# A nanobody interface on D-lactate dehydrogenase

The surface this nanobody covers on D-lactate dehydrogenase from Sphingobacteriaceae is made of short stretches of helix and the loops around them. Aromatic and aliphatic side chains lie there alongside charged ones and exposed backbone. Nothing here is measured: all structures and effects on binding are computed predictions.

Target sequence: MRAVAYSIRSFEKEPLAKANHKKHEITLISNELGIETAEYATGKEVVIISDKDKVTLDVIEKLAALGIKFITSRSLTLEHIDEKAAALHDIKLASISVSNADSATMDAKSFYSKIANDTIHNLDYWQNTKCNGDSCTISQDCESHIIAGEFQSRIDQNPA

Starting nanobody: QVQLVETGGGSVQAGDSLTLSCAASERTLSDYDIGWYRQVPGKEREPVAALRPYYGITNYADSVEGRFTISRDNAKNTMYLRMSSLKPEDTAVYYCAALNPESGDGGYQYWGQGTQVTVSS

The predicted pose of the binder on its target:
């Protein structure tokens, strides 16, 4: 998939590159996502953000106009994203699934690797489900952190 | 150079609560990872809790999840470990640690001297 990652810090670059294994075309930028920087998503399908990126209605509208279909956040929650606006524009949302009980990520290096792997897993999931031409359903393995996808389906009142 | 000093250790009974404090000599940058480790004599130092402020994520060892809480007060330049429902197995020397994630090697750079926690049955 073609993606742009906002708010990228230097310590995130190598873990993300290792997790990606050149599977997806990911542009890394240090800028925060906002109205003025949304244009960097031109030609992309996916936007990757952090919890520092406020994704308001007007940002969502600009991303939708650029053809963005997917937003994944390097965070446990999606409170910084206008989920109703995303649902209105058919933009799928995902978070990461790092739990407090995951002692394997207590080491900082292992933690950053886990964040990167979960991010790439969300891209892998969307790549595998977006293009089959039949009803694509979000897999249960991703559904614990793909809240807006299910919220969007309920709001759209899927045809019986 | 950051110096860390733990306080608040002591002897308590099983089921009690105790809060450890870790004062930093210089301001901790908002991007520093912080953690608590513990060591029983004759064993390797083990992680207990970590706070990743850039992501707003906390992690806990399985053995302490639901009982311990890591936190930070930036105004006081102080980190905390609140320990509740203490067990004899929690007896150890507790260390606070800090890491600038921009350092590039992923290891904690700064360590306190440790504070003893002893939990009697």
């Amino acid at each position: 998939m073609r993606a742009v990652a906002y708010s990228i810090r230097s310590f995130e670059k190598e873990p993300l590159a290792k997790a990606n294994h050149k599977k997806h075309e990911i542009t890394l930028i240090s800028n925060e996502l906002g109205i003025e920087t949304a244009e960097y998503a031109t030609g992309k399908e996916v936007v990757i953000i952090s919890d520092k990126d406020k994704v308001t209605l007007d940002v969502i509208e600009k991303l939708a106009a650029l053809g963005i279909k997917f937003i994944t956040s390097r965070s446990l929650t999606l409170e910084h994203i206008d989920e109703k606006a995303a649902a209105l524009h058919d933009i799928k949302l995902a978070s990461i699934s790092v739990s407090n009980a995951d002692s394997a990520t207590m080491d900082a290096k292992s933690f950053y690797s886990k964040i990167a792997n979960d991010t790439i897993h969300n891209l892998d999931y969307w790549q595998n489900t977006k293009c089959n031409g039949d009803s694509c359903t979000i897999s249960q393995d991703c559904e614990s952190h793909i809240i807006a996808g299910e919220f969007q389906s309920r709001i759209d009142q899927n045809p019986a | 150079q950051v110096q860390l000093v733990e306080t608040g250790g002591g002897s308590v009974q099983a089921g009690d609560s105790l809060t450890l404090s870790c004062a930093a000599s210089e301001r901790t940058l908002s991007d520093y990872d912080i953690g608590w480790y513990r060591q029983v004599p004759g064993k390797e130092r083990e992680p207990v809790a970590a706070l990743r402020p850039y992501y707003g994520i906390t992690n806990y060892a399985d053995s302490v999840e639901g009982r311990f809480t890591i936190s930070r007060d930036n105004a006081k330049n102080t980190m905390y470990l609140r320990m509740s429902s203490l067990k004899p197995e929690d007896t150890a020397v507790y260390y606070c640690a800090a890491l600038n994630p921009e350092s590039g090697d992923g290891g904690y750079q700064y360590w306190g001297q440790g504070t003893q926690v002893t939990v009697s049955s």

Numbering runs sequentially along each chain and follows no antibody scheme. Each variant makes one swap in the parent, the best design up to that point, and is compared with it.

## CDR3 and CDR1 beside target R9 and F11

P to F at position 101 in CDR3 produces looser predicted binding than the parent. The proline rests against target F11 and Y112. Phenylalanine keeps both and reaches target A108, but the binder's neighbouring E102 loses its hydrogen bond to target S10. The bulkier, less constrained residue may shift the loop, costing more than the added contact returns.

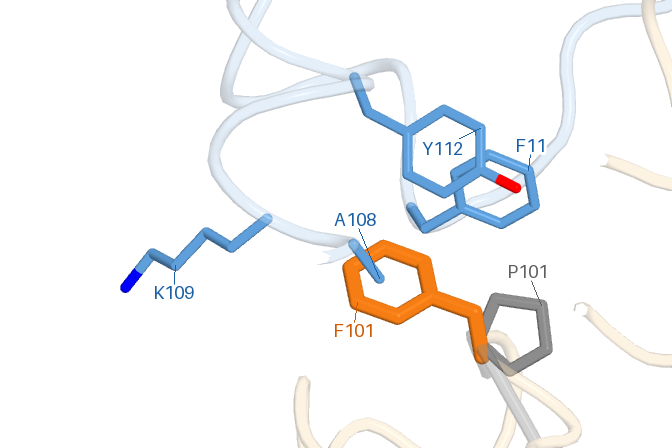
P to F at position 101 near target F11, A108, K109 and Y112, with the old side chain gray, the new one orange and target residues blue. Each close-up shows one of several predicted models, with close polar atoms joined by dashes; some don't hold up in repeat predictions, and the text doesn't count them.

Introducing D to E at position 31 in CDR1 leaves predicted affinity about where it is. Neither acid makes lasting contact with the target, so a longer side chain with the same charge has little to alter. The parent keeps D31.

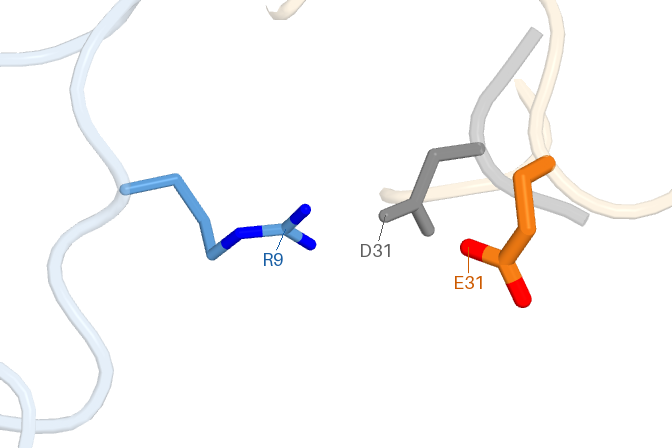
D to E at position 31, shown with target R9.

## Around target M106 and A108

The variant with A to I at position 50 in CDR2 is modelled as about as good a binder as the parent. Alanine only grazes target M106, while isoleucine packs against it. The two nonpolar side chains are compatible, but the fuller contact brings no clear benefit, and A50 stays.

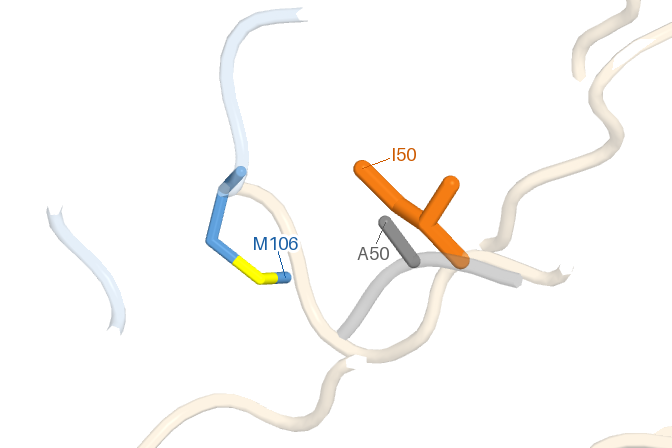
A to I at position 50, beside target M106.

R to W at position 52 in CDR2 is predicted to bind more strongly than the parent. Arginine donates hydrogen bonds to the backbone of target T105 and M106 and lies against F111. Tryptophan gives up those bonds and packs on target M106, A108 and F111. Its broad ring probably suits this largely nonpolar patch better than a charged group does. This variant becomes the parent.

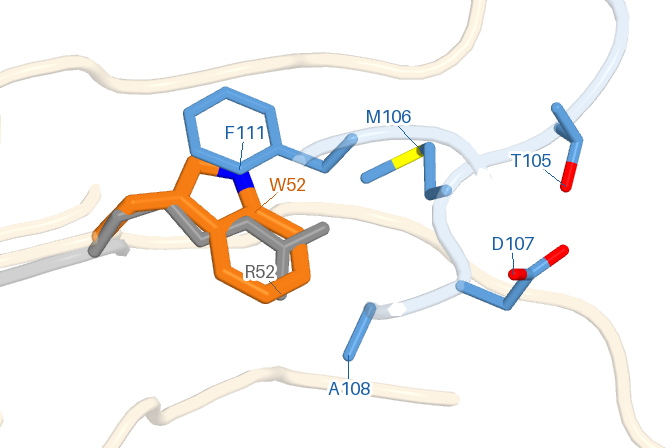
R to W at position 52, with target T105, M106, D107, A108 and F111.

For L to Y at position 99 in CDR3, the model gives essentially unaltered binding. Leucine brushes target A108, and tyrosine sits more fully against it. Covering more of so small a side chain apparently adds little, and the swap is not kept.

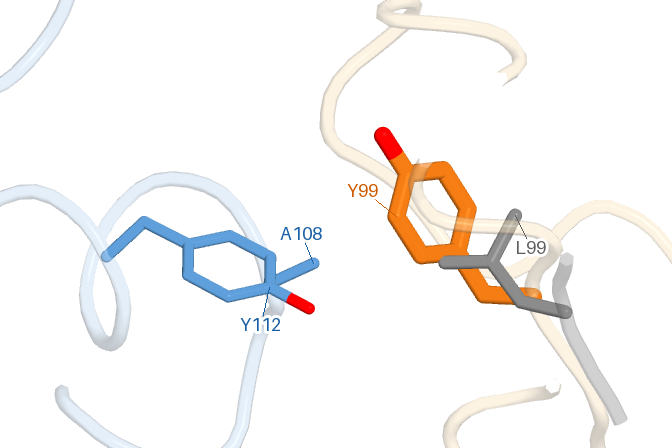
L to Y at position 99, near target A108 and Y112.

## The target F111 patch and its flanks

Y to D at position 55 in CDR2 reads as a large loss in predicted affinity. In the parent, the tyrosine hydrogen bonds to target E12 and packs against E12, R74, F111, Y112 and I115. With aspartate, the model finds no reliable placement for the binder, so there are no new contacts to examine. A short acid cannot supply the ring's surface, and it would probably be repelled by target E12.

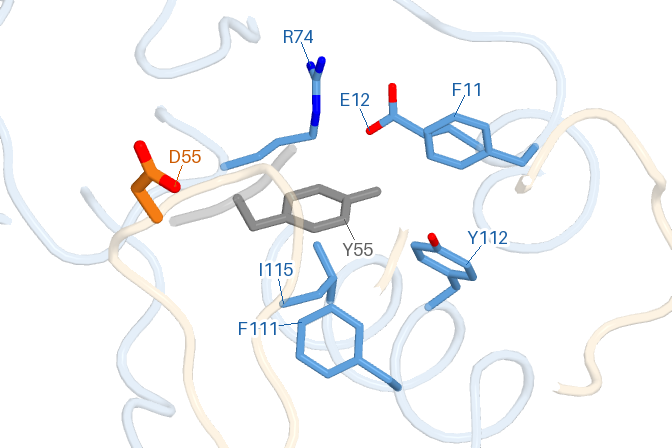
Y to D at position 55, laid onto the parent's pose among target F11, E12, R74, F111, Y112 and I115.

Compared with the parent, L to R at position 99 gives tighter predicted binding. Arginine turns leucine's faint contact with target A108 into proper packing. Tyrosine does that too, without a gain, so the contacts alone do not explain the result. The positive charge or the long, flexible chain may help, although no salt bridge appears. R99 joins W52 in the parent.

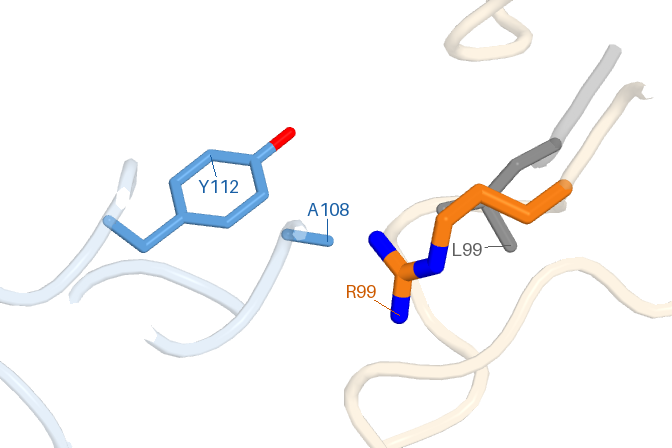
L to R at position 99, near target A108 and Y112.

Introducing A to P at position 50 sharply lowers predicted affinity. A light touch on target M106 gives way to an equally light one on target A104, which seems too small a change to account for the drop. Since isoleucine is tolerated here, the likelier cause is the backbone: proline lacks an amide hydrogen and may distort the strand leading into CDR2. A50 remains.

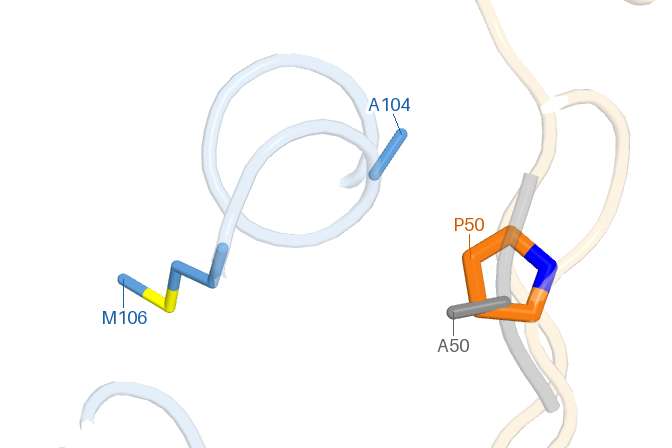
A to P at position 50, with target A104 and M106.

The variant with Y to R at position 55 is predicted to be a far worse binder than the parent. The tyrosine's hydrogen bond and packing give way, as with aspartate, to a complex the model cannot place with confidence. Arginine could in principle pair with target E12, but it would also approach target R74 and the nonpolar F111 and I115. Neither charge appears able to replace the ring, and Y55 stays.

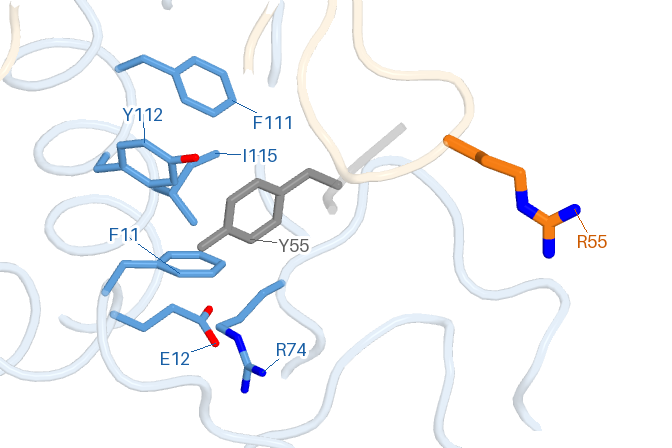
Y to R at position 55, laid onto the parent's pose among target F11, E12, R74, F111, Y112 and I115.

Y to F at position 108 in the binder's CDR3 is about equivalent to the parent in predicted binding. The tyrosine has no persistent contact with the target, and phenylalanine only skims target M106. The hydroxyl seems to matter little at this edge of the interface. The parent is unchanged.

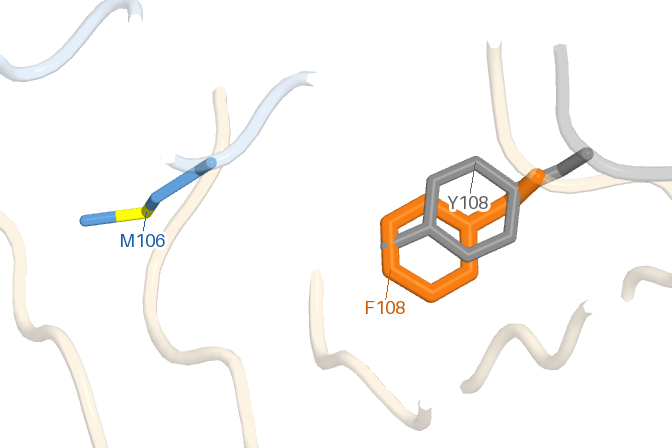
Y to F at binder position 108, shown with target M106.

## The CDR2 face

For W to L at position 52, the model gives severely impaired binding. Leucine keeps target F111 and touches Y112, but lets go of M106 and A108. Elsewhere, binder P101 gains contact with target Y112, while binder Y55 loses its packing on F111. Being nonpolar is apparently not enough here: the breadth of tryptophan seems necessary to span the patch, and may help seat Y55. W52 is retained.

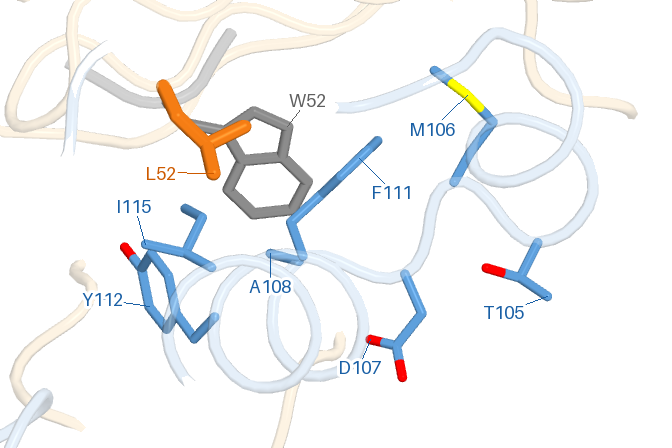
W to L at position 52, with target T105 through A108, F111, Y112 and I115.

I to E at position 57 in CDR2 comes out as a large loss in predicted affinity. Isoleucine packs on target L76 and F111, whereas glutamate holds only F111. Binder Y54 also changes partners, gaining a hydrogen bond to target R74 and losing its backbone bond to target K52. A carboxylate is probably costly to bury between these hydrophobic side chains, and I57 stays.

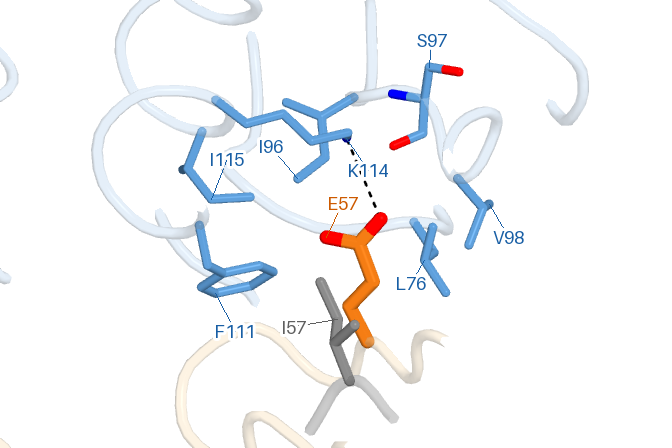
I to E at position 57, with target L76, I96, V98, F111 and I115 among the surrounding residues.

A to V at position 50 produces much the same predicted binding as the parent. Valine, like alanine, makes only glancing contact with target M106. Together with the isoleucine result, this suggests that the position accepts aliphatic side chains of several sizes without rewarding bulk. Alanine is kept.

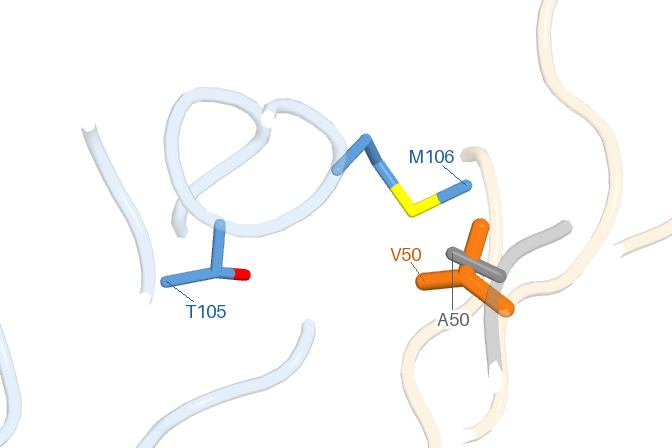
A to V at position 50, near target T105 and M106.

Introducing W to R at position 52, which restores the starting residue in a parent that now carries R99, greatly lowers predicted affinity. Arginine recovers its hydrogen bonds to the backbone of target T105 and M106 and still meets F111, but the packing on M106 and A108 goes. Binder Y54 also loses its hydrogen bonds to the target's S7 backbone and to K52. Tryptophan, which stays, may therefore help position the loop as well as cover the patch.

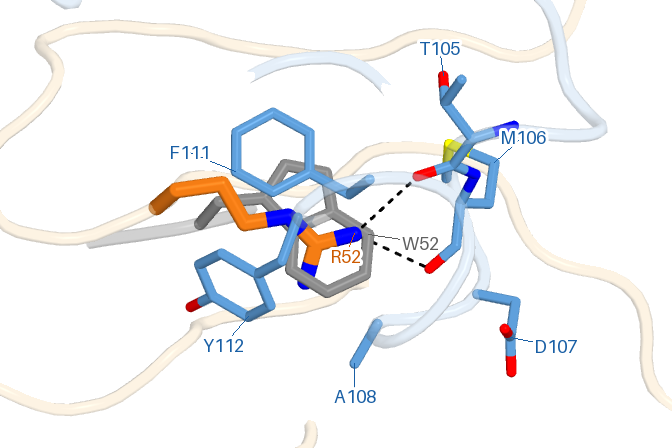
W to R at position 52, with target T105 through A108, F111 and Y112.

The variant with Y to G at position 55 is modelled as a much poorer binder than the parent. All the tyrosine's side-chain contacts disappear, leaving a backbone hydrogen bond to target D51. Binder Y54 picks up a hydrogen bond to target E12 and packing on R74, while losing its backbone bond to K52. The neighbour seems to take over part of the vacated role, but not enough to compensate. The swap is dropped.

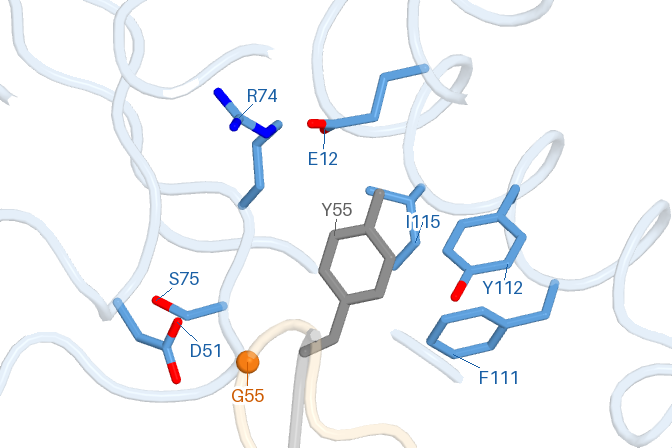
Y to G at position 55, with target E12, D51, R74, F111, Y112 and I115.

Y to T at position 55 is far weaker than the parent in predicted binding. Of the tyrosine's partners, threonine retains only target F111. Binder I57 gains contact with target I96, and binder Y54 again loses its backbone bond to K52. Threonine has a hydroxyl, but is probably too short to reach target E12 or fill the space. Y55 stays, and every replacement tried points to a need for its large, uncharged ring and distant hydroxyl, though none separates the two.

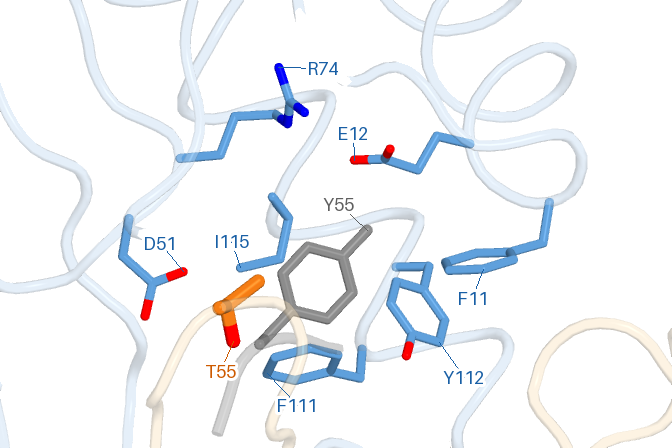
Y to T at position 55, with target F11, E12, D51, R74, F111, Y112 and I115.

## The CDR3 base and the CDR2 turn

For R to F at position 99, the model gives impaired binding. Both side chains pack on target A108, and binder P101 even gains contact with target Y112, so the contacts do not account for the loss. With leucine, tyrosine and phenylalanine all behind arginine, charge or flexibility remains the plausible distinction. R99 is kept.

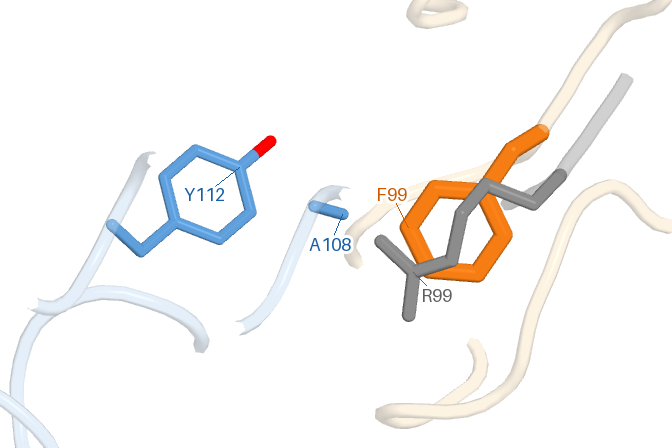
R to F at position 99, near target A108 and Y112.

P to A at position 53 in CDR2 reads as a gain in predicted affinity. Neither residue is in steady contact with the target, so any effect is presumably indirect. The position lies between binder W52 and the Y54–Y55 pair, and releasing proline's backbone constraint may let those rings settle more comfortably. The swap is carried forward.

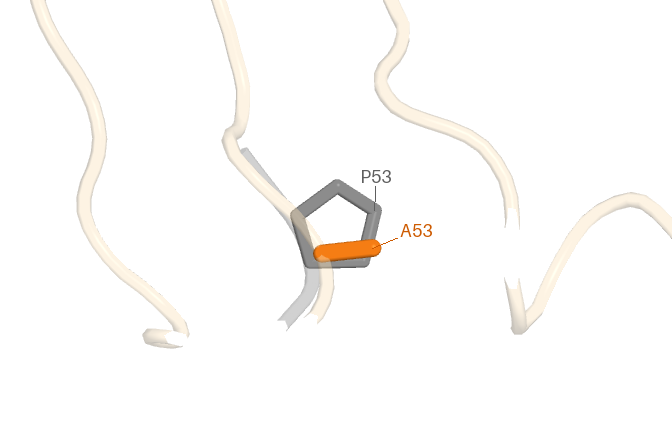
P to A at position 53, with no target residue close enough to be drawn.

## The whole interface

The best design overall combines R to W at position 52, P to A at position 53 and L to R at position 99. It is predicted to bind far better than the starting nanobody, and its interface is modelled with confidence.

Final nanobody: QVQLVETGGGSVQAGDSLTLSCAASERTLSDYDIGWYRQVPGKEREPVAALWAYYGITNYADSVEGRFTISRDNAKNTMYLRMSSLKPEDTAVYYCAARNPESGDGGYQYWGQGTQVTVSS

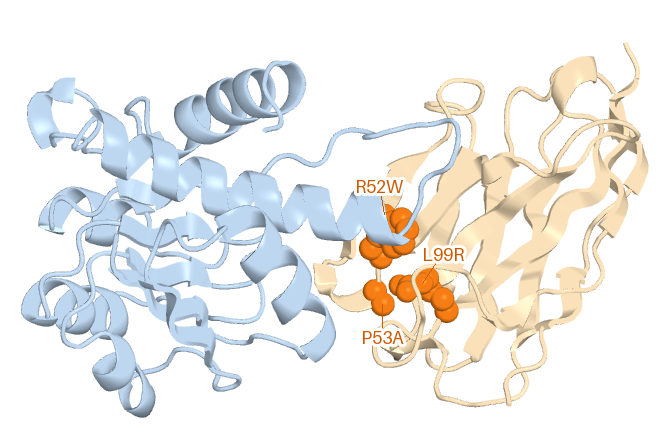
The final complex, with the target pale blue, the binder pale orange and the side chains that differ from the start as orange spheres.

## What this target wants

The predictions favor a CDR2 that gathers large aromatic and aliphatic side chains around target F111. Position 52 calls for tryptophan, spanning target M106 through A108 as well as F111. Position 55 calls for tyrosine, which hydrogen bonds to target E12 while packing on F111, Y112 and I115. Position 57 suits a nonpolar residue such as isoleucine, against target L76 and F111. Within this loop, alanine is preferred to proline at 53.

In CDR3, the model favors arginine at 99, beside target A108, and proline over phenylalanine at 101, against target F11. Several other contacts persist but are untested by swaps. Binder E102 forms a salt bridge with target R9 and a hydrogen bond with S10, binder D33 bonds to target Y112, binder Y54 bonds to target S7 and K52, and binder P47 and N59 pack on target M106.

The swaps to avoid, by these predictions, are small or charged residues at 55, leucine or arginine at 52, an acid at 57 and proline at 50. Conservative changes at binder positions 31 and 108, or extra aliphatic bulk at 50, make little computed difference.